Student: The target is a MafI family immunity protein from Leeuwenhoekiella, possibly just one domain of it. Its sequence is: MFADSLKTKIKELTKEILTDDWKANYSNKNTKSLGIQDAELIISDFLEHREYTCAFEHLEYVISETETQLTGEQAQKMEKLGLSLKMK

The starting nanobody is: QVQLQESGGGTVQPGGSLKLSCSAAPEISSSIKTMGWFRQAPGQEREFVAGIFIRATFTYYADSVKGRFTISRDNAMNAVYLQMNSVKAEDTAVYYCAAGLRNRPFQLPEAYDYWGQGTQVTVSS

In silico complex, binder last:
């Protein structure tokens, strides 16, 4: 998978998961971790610096910390991205 | 072996400015993913001041210092700075540099793997 393709896939999946509804709901979760409220900005910053693994790991971290439910399709996309980054 | 070294502490008048520096040893600098500043006043718990994702440019500040303090890094990513402007008496504390090997920006000290020895900042009229 080319680097530009990875950037696009991570960016699009982030937008698909971290929706406006998701952002409204995170305020009801008690978390002491930084980087949840600003997740999309942090992921975008990593992507602009070509840190694709860091961007993906931050998305994983946010999903886990907020217990965000993924659709089957979203979970499959997460798995494929994880495999692509490990093969790199 | 010293892994993080702070400098720049001292006495400053209220409303004044001071710049703190922290250098990471070459042995750890390529592994660091986050760096930050904490502070501890007498009788208080160590509190988060500012942090940065070293492999990007995103910064985060405690509410008490927003607009007054700025965290920055050098281009080699082996040093960070804390520019302290418009200082107040409540900024008096020992300031600690911290570095983390994981991409996890916790406000809690336990999230960081390396600590400096601390540098005293005293705001005195």

Which site are we considering?

Tutor: A mostly helical surface between target residues 32 and 65, though the starting nanobody has no reliable pose there. Numbering runs sequentially along each chain, not by an antibody scheme. Every structure and binding outcome here is computed, not measured.

Student: Take F106Y in the nanobody's CDR3, where F106 has no dependable contacts. Does it leave affinity intact?

Tutor: Yes, predicted affinity is about the same. The pose remains uncertain with the added hydroxyl, and the starting design stays the current lead.

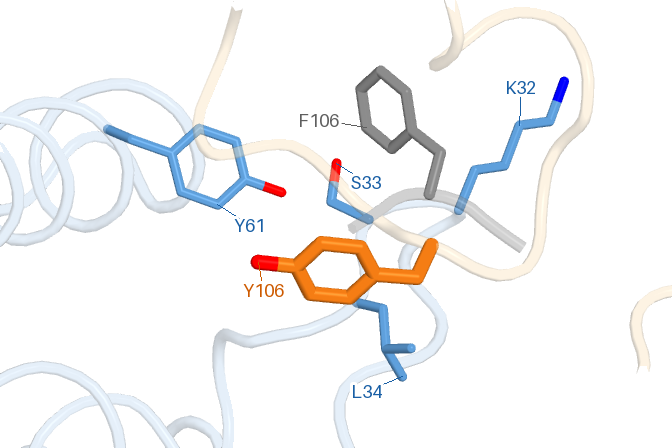
F106Y near target K32, L34 and Y61, with the old side chain gray, the new one orange and target residues blue. Throughout, dashed lines are the polar contacts of just the one model drawn; the discussion ignores those that don't recur across predictions.

Student: N103, also in CDR3, has no established contacts either. What's N103F likely to do to binding?

Tutor: Likely enhance it. A clear pose emerges, with F103 against the target's F46, C54, E57, H58 and Y61. A large hydrophobic ring probably fills this partly aromatic patch as a small amide cannot. This variant becomes the current lead.

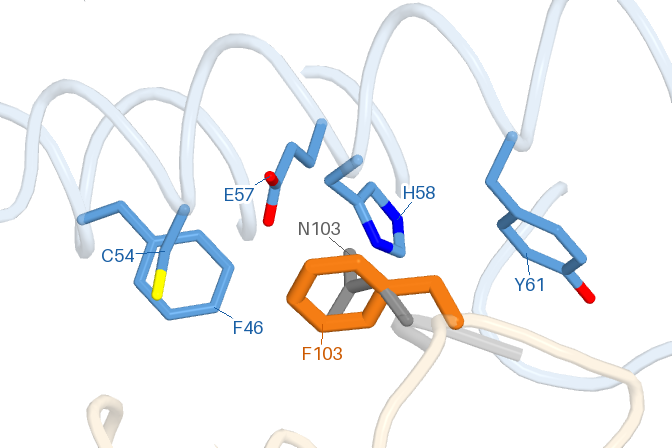
N103F beside target F46, C54, E57, H58 and Y61, with the old binder overlaid on the new pose.

Student: In CDR2, Y60 rests on target L34 and hydrogen-bonds to D38. Is binding worse or better with Y60Q plus F103Y, in that aromatic patch?

Tutor: Far worse, by prediction, with no reliable pose. Glutamine removes a ring, while tyrosine may bury a hydroxyl unfavorably; either could be responsible.

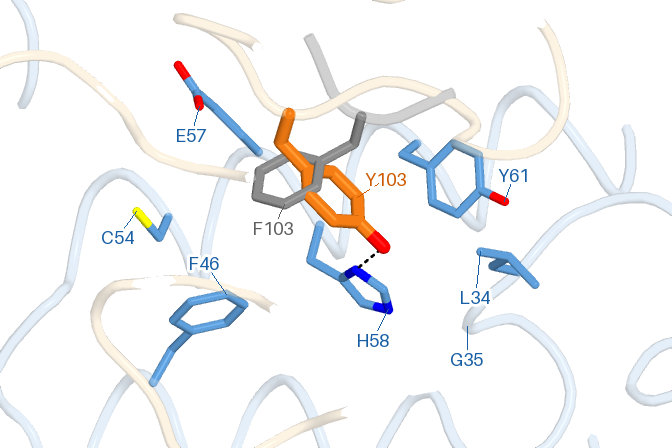
F103Y with target F46, C54, E57, H58 and Y61.

Student: CDR2's F58 lies against target L41 and I42. I'm worried F58E might wreck binding. Should I be?

Tutor: Yes, binding is predicted to worsen sharply, and the pose becomes uncertain. Glutamate probably suits those hydrophobic residues poorly, and the target's nearby D38 and D45 may repel it.

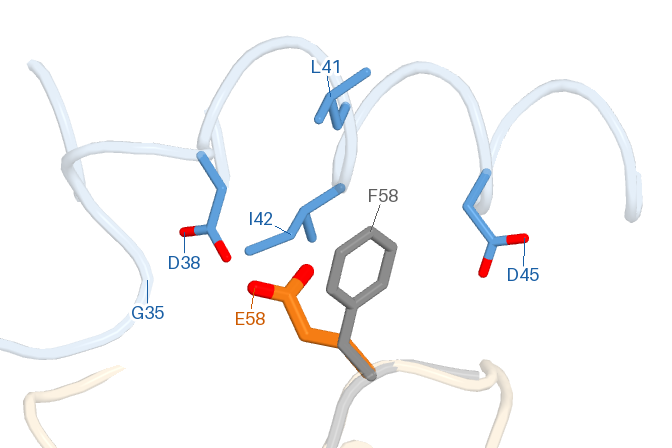
F58E overlaid on the earlier pose, near target D38, L41, I42 and D45.

Student: CDR2's F53 contacts target I42, F46 and H58. Assess whether F53Q damages binding.

Tutor: It does; predicted binding suffers badly, and no convincing pose remains. A flexible polar amide presumably cannot replace a broad ring against that largely hydrophobic surface.

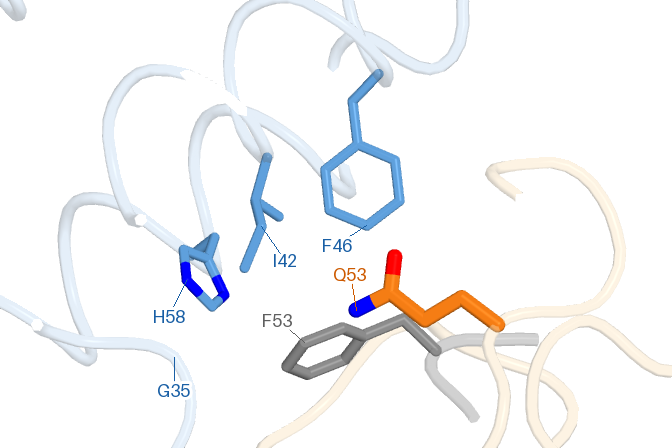
F53Q with target G35, I42, F46 and H58.

Student: CDR2's R55 touches target C54 and forms a salt bridge with E51, while F58 covers target L41 and I42. Does R55Y with F58R leave affinity intact?

Tutor: No, predicted affinity drops and the pose is unresolved. The pair removes a charge partner and puts charge on a hydrophobic patch, so either could hurt.

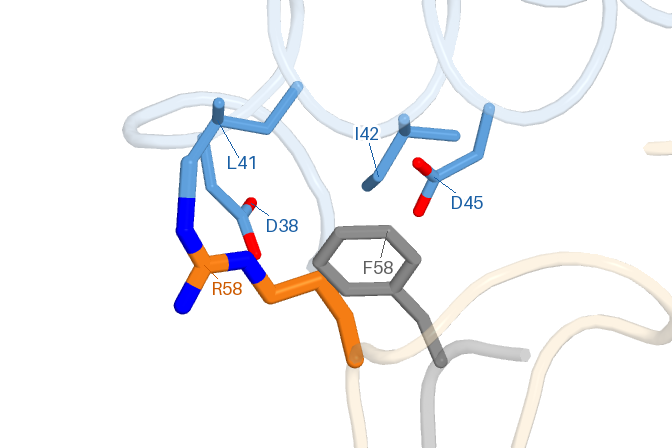
F58R with target D38, L41, I42 and D45.

Student: What's Y60R alone likely to do, given Y60's contacts with target L34 and D38?

Tutor: Likely diminish binding greatly, leaving no trustworthy pose. Arginine could in principle pair with D38, but the tyrosine's shape and combination of packing and hydrogen bonding seem to matter more.

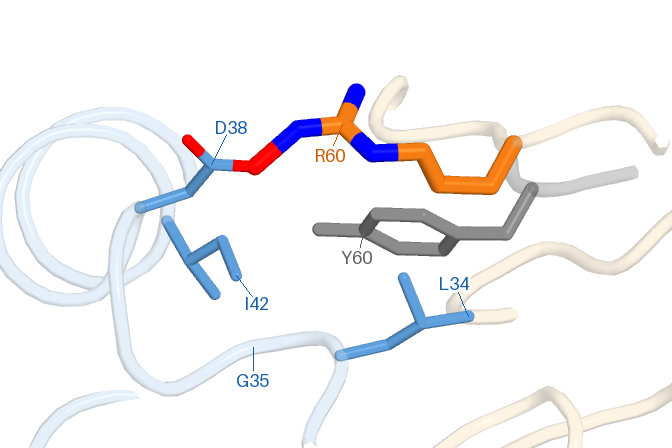
Y60R with target L34, G35, D38 and I42.

Student: CDR2's A56 sits against target F46. Is binding worse or better with A56G?

Tutor: Far better in the prediction. G56 only grazes target D45 and F46, but the binder's R55 now reaches F46 and its T57 meets D45. Losing the methyl, or gaining backbone freedom, probably lets the loop settle closer. This is the new current lead.

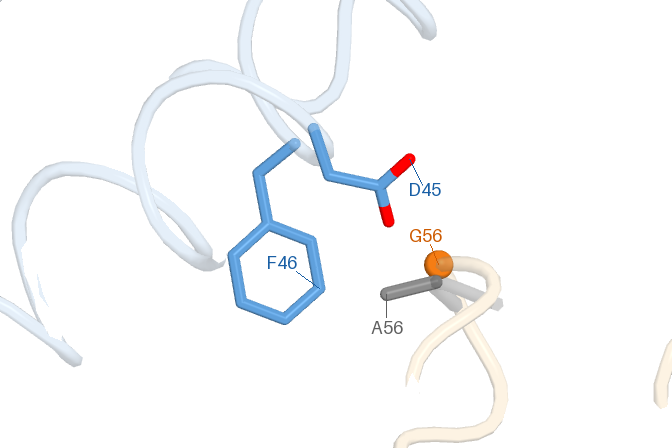
A56G beside target D45 and F46.

Student: CDR2's I54 has no consistent target contact, whereas F103 touches five residues around target F46 and Y61. Should I worry about I54V with F103G?

Tutor: Yes, binding is predicted to fall steeply. V54 still makes no lasting contact, and G103 merely skims the patch. The binder's salt bridge to target E57 shifts from K33 to R102; Y60 gains packing, while F53 and R55 lose some. The missing ring is the likelier cause, though it isn't isolated.

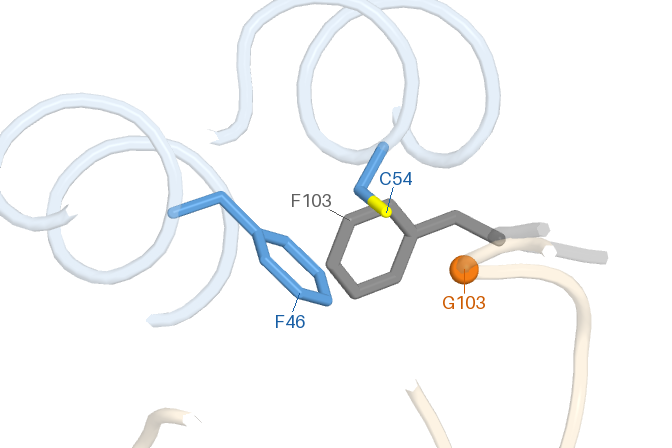
F103G near target F46 and C54, with the old binder overlaid on the new pose.

Student: CDR3's Q107 contacts target L34 and hydrogen-bonds to the backbone of K32 and L34. Assess whether Q107E, together with F103S in the aromatic patch, damages binding.

Tutor: It does; modelled binding suffers heavily. S103 touches target C54 and E57, with a backbone hydrogen bond to E57, but misses F46, H58 and Y61. E107 keeps only the L34 contacts, and the binder's F106 leaves L34. Both replacements plausibly contribute.

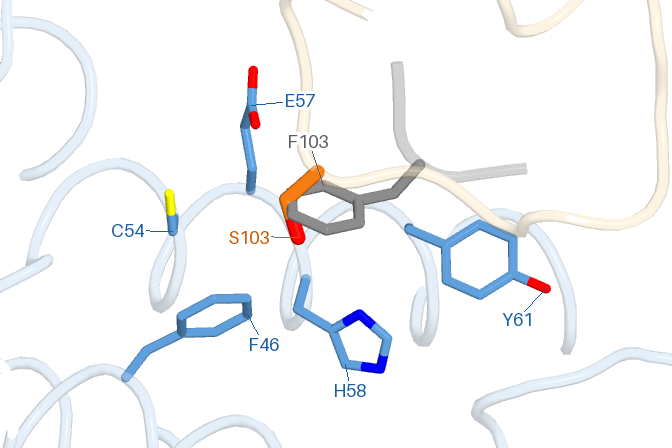
F103S with target F46, C54, E57, H58 and Y61.

Student: F58 now spans target D38, L41, I42 and D45. Does F58I leave affinity intact?

Tutor: Yes, predicted affinity holds about level. I58 retains target L41, I42 and D45; the binder's Y60 picks up packing on D38, while T57 loses it on D45. Hydrophobic bulk seems sufficient here without aromaticity. The current lead keeps F58.

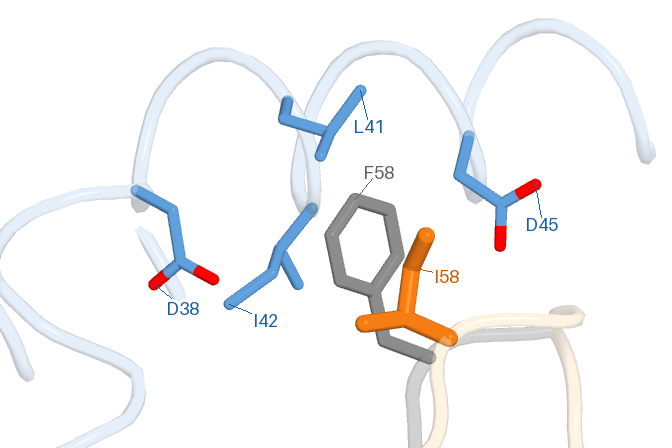
F58I with target D38, L41, I42 and D45.

Student: What's Q107T likely to do, given Q107's hydrogen bonds to the target backbone at K32 and L34?

Tutor: Likely diminish binding. T107 hardly reaches either residue, probably because it is too short. The binder's framework F48 also loses target L34, and F58 loses D38.

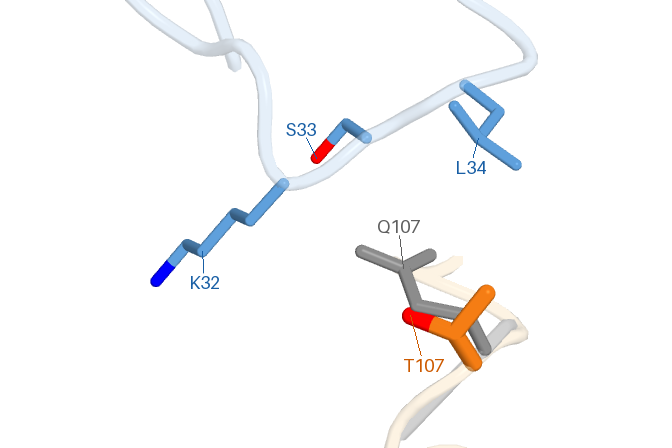
Q107T beside target K32, S33 and L34.

Student: CDR1's K33 touches target C54 and forms a salt bridge with E57; F53 lies on target G35, I42, F46 and H58. Is binding worse or better with K33R and F53Y?

Tutor: Better, as modelled, and both carry forward into the current lead. Each keeps its predecessor's partners, while the binder's R55 loses target F46. Charge and ring are conserved, but the contacts don't explain the gain or show which replacement supplies it.

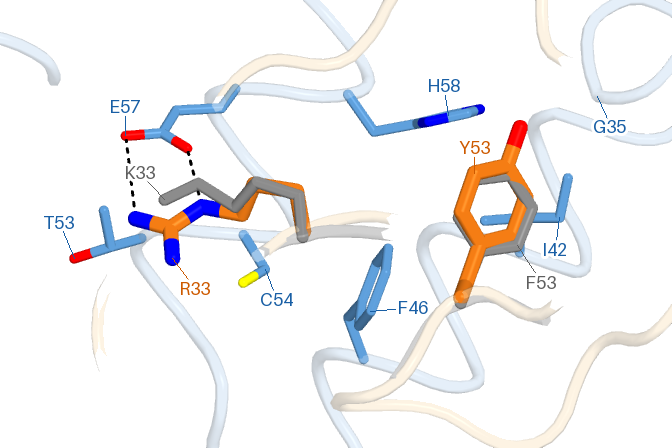
K33R and F53Y with target I42, F46, C54, E57 and H58.

Student: Y53 covers that same patch, and T57 packs against target D45, hydrogen-bonding through both backbone and side chain. Might Y53V with T57D wreck binding?

Tutor: Yes, predicted binding is far poorer, without a dependable pose. Valine covers less surface, and aspartate would face the like-charged D45; their effects can't be separated.

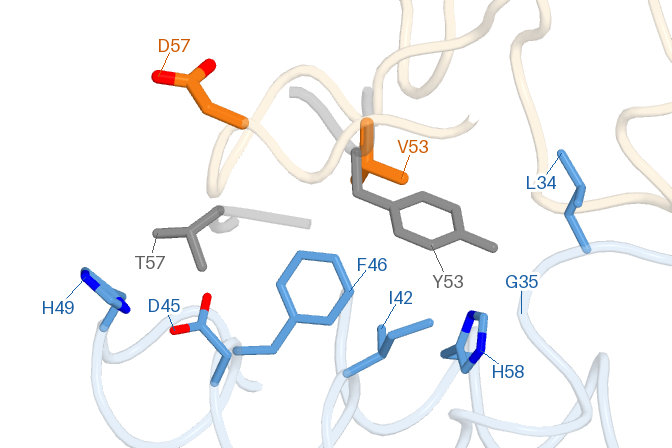
Y53V and T57D with target I42, D45, F46 and H58.

Student: Assess whether Y60W with F103R damages binding. The old residues hold target L34 and D38, and the patch around F46, respectively.

Tutor: It does, severely, in the prediction, and the pose is in doubt. Tryptophan lacks tyrosine's hydroxyl and may be too bulky, while arginine may bury charge among rings despite target E57 nearby.

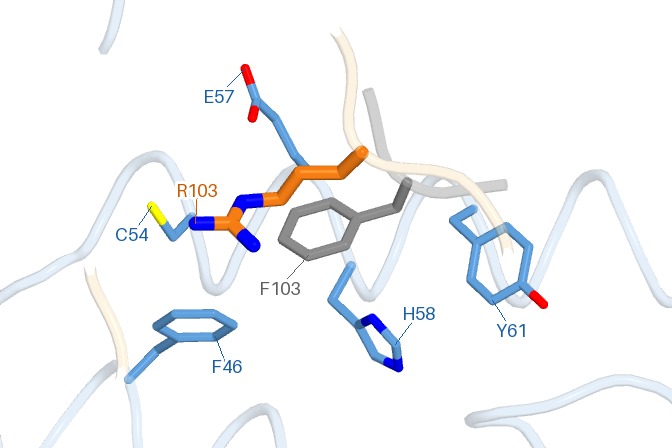
F103R with target F46, C54, E57, H58 and Y61.

Student: Y53 touches target G35, I42, F46 and H58, and R55 pairs with target E51 beside C54. Do Y53I and R55H leave affinity intact?

Tutor: No, computed affinity plunges. I53 keeps target I42 and F46 but misses G35 and H58. H55 still touches E51 and C54, without the salt bridge. Shorter reach and lost charge probably both cost something.

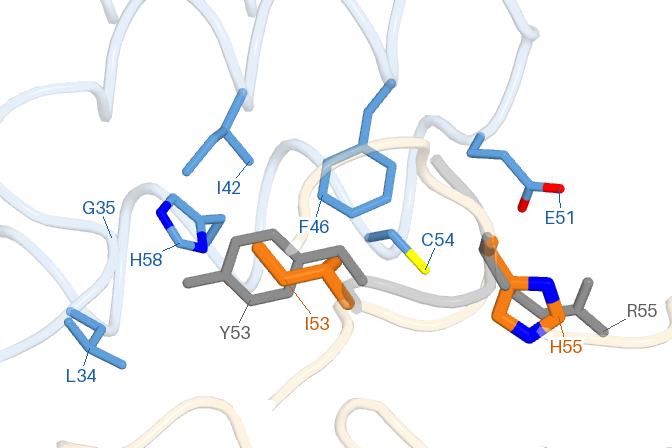
Y53I and R55H with target I42, F46, E51, C54 and H58.

Student: What are Y53P and G56A likely to do? Y53 fills its patch around target I42, and G56 just brushes target D45 and F46.

Tutor: Likely diminish binding greatly; no credible pose survives. Proline removes the ring and constrains the backbone, while alanine reverses an earlier gain, so both may disturb CDR2.

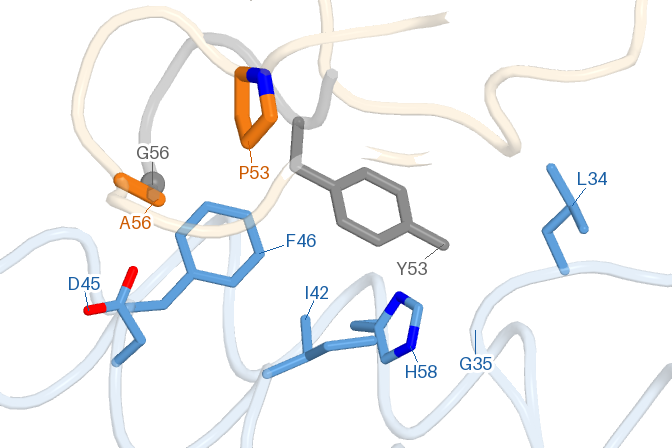
Y53P and G56A with target I42, D45, F46 and H58.

Student: Is binding worse or better with Y60N and F103Y, where the old residues meet target L34 and D38, and the aromatic patch?

Tutor: Predicted to be far worse, with no settled pose. Asparagine may be too short to do tyrosine's job. F103Y only appears alongside a replacement of Y60, so its own effect is unknown.

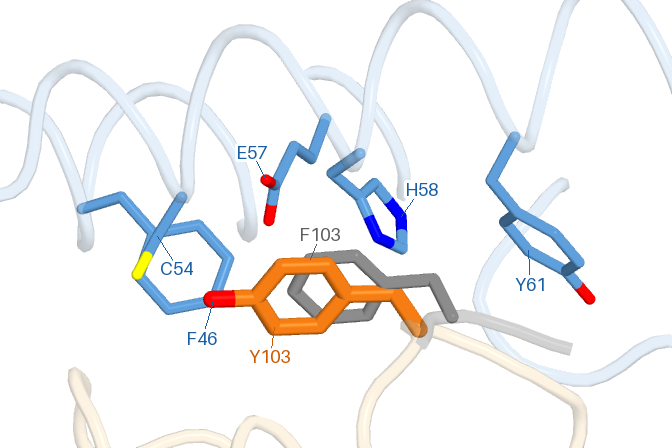
F103Y with target F46, C54, E57, H58 and Y61.

Student: Which design comes out best overall?

Tutor: The one carrying K33R, F53Y, A56G and N103F. It has a confidently modelled interface and far better predicted binding than the start: QVQLQESGGGTVQPGGSLKLSCSAAPEISSSIRTMGWFRQAPGQEREFVAGIYIRGTFTYYADSVKGRFTISRDNAMNAVYLQMNSVKAEDTAVYYCAAGLRFRPFQLPEAYDYWGQGTQVTVSS

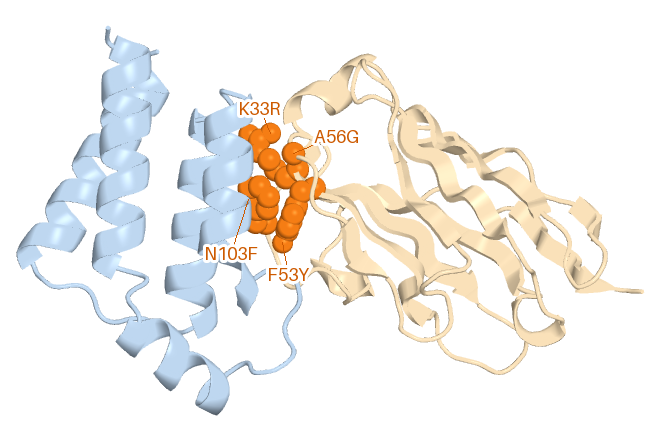
The final complex, target pale blue and binder pale orange, with side chains that differ from the start as orange spheres.

Student: So what does this target want from a binder?

Tutor: The predictions favor a hydrophobic core: phenylalanine at binder position 103 against target F46, H58 and Y61, an aromatic ring at 53 over target I42 and F46, and phenylalanine or isoleucine at 58 on target L41 and I42. Glycine at 56 seems to let CDR2 fit closely.

Around that core, they favor partners for the target's acids: the binder's R33 for E57, R55 for E51, T57 for D45 and Y60 for D38. The binder's F48, Y60, F106 and Q107 gather around target L34, and its P105 meets target Y61.

They argue against charge at binder position 58, glutamine at 53, arginine at 60 and a shorter side chain at 107. Shrinking the rings at 53, 60 or 103, removing the charge at 55 or adding an acid at 57 also looks risky, though that evidence comes mostly from paired replacements.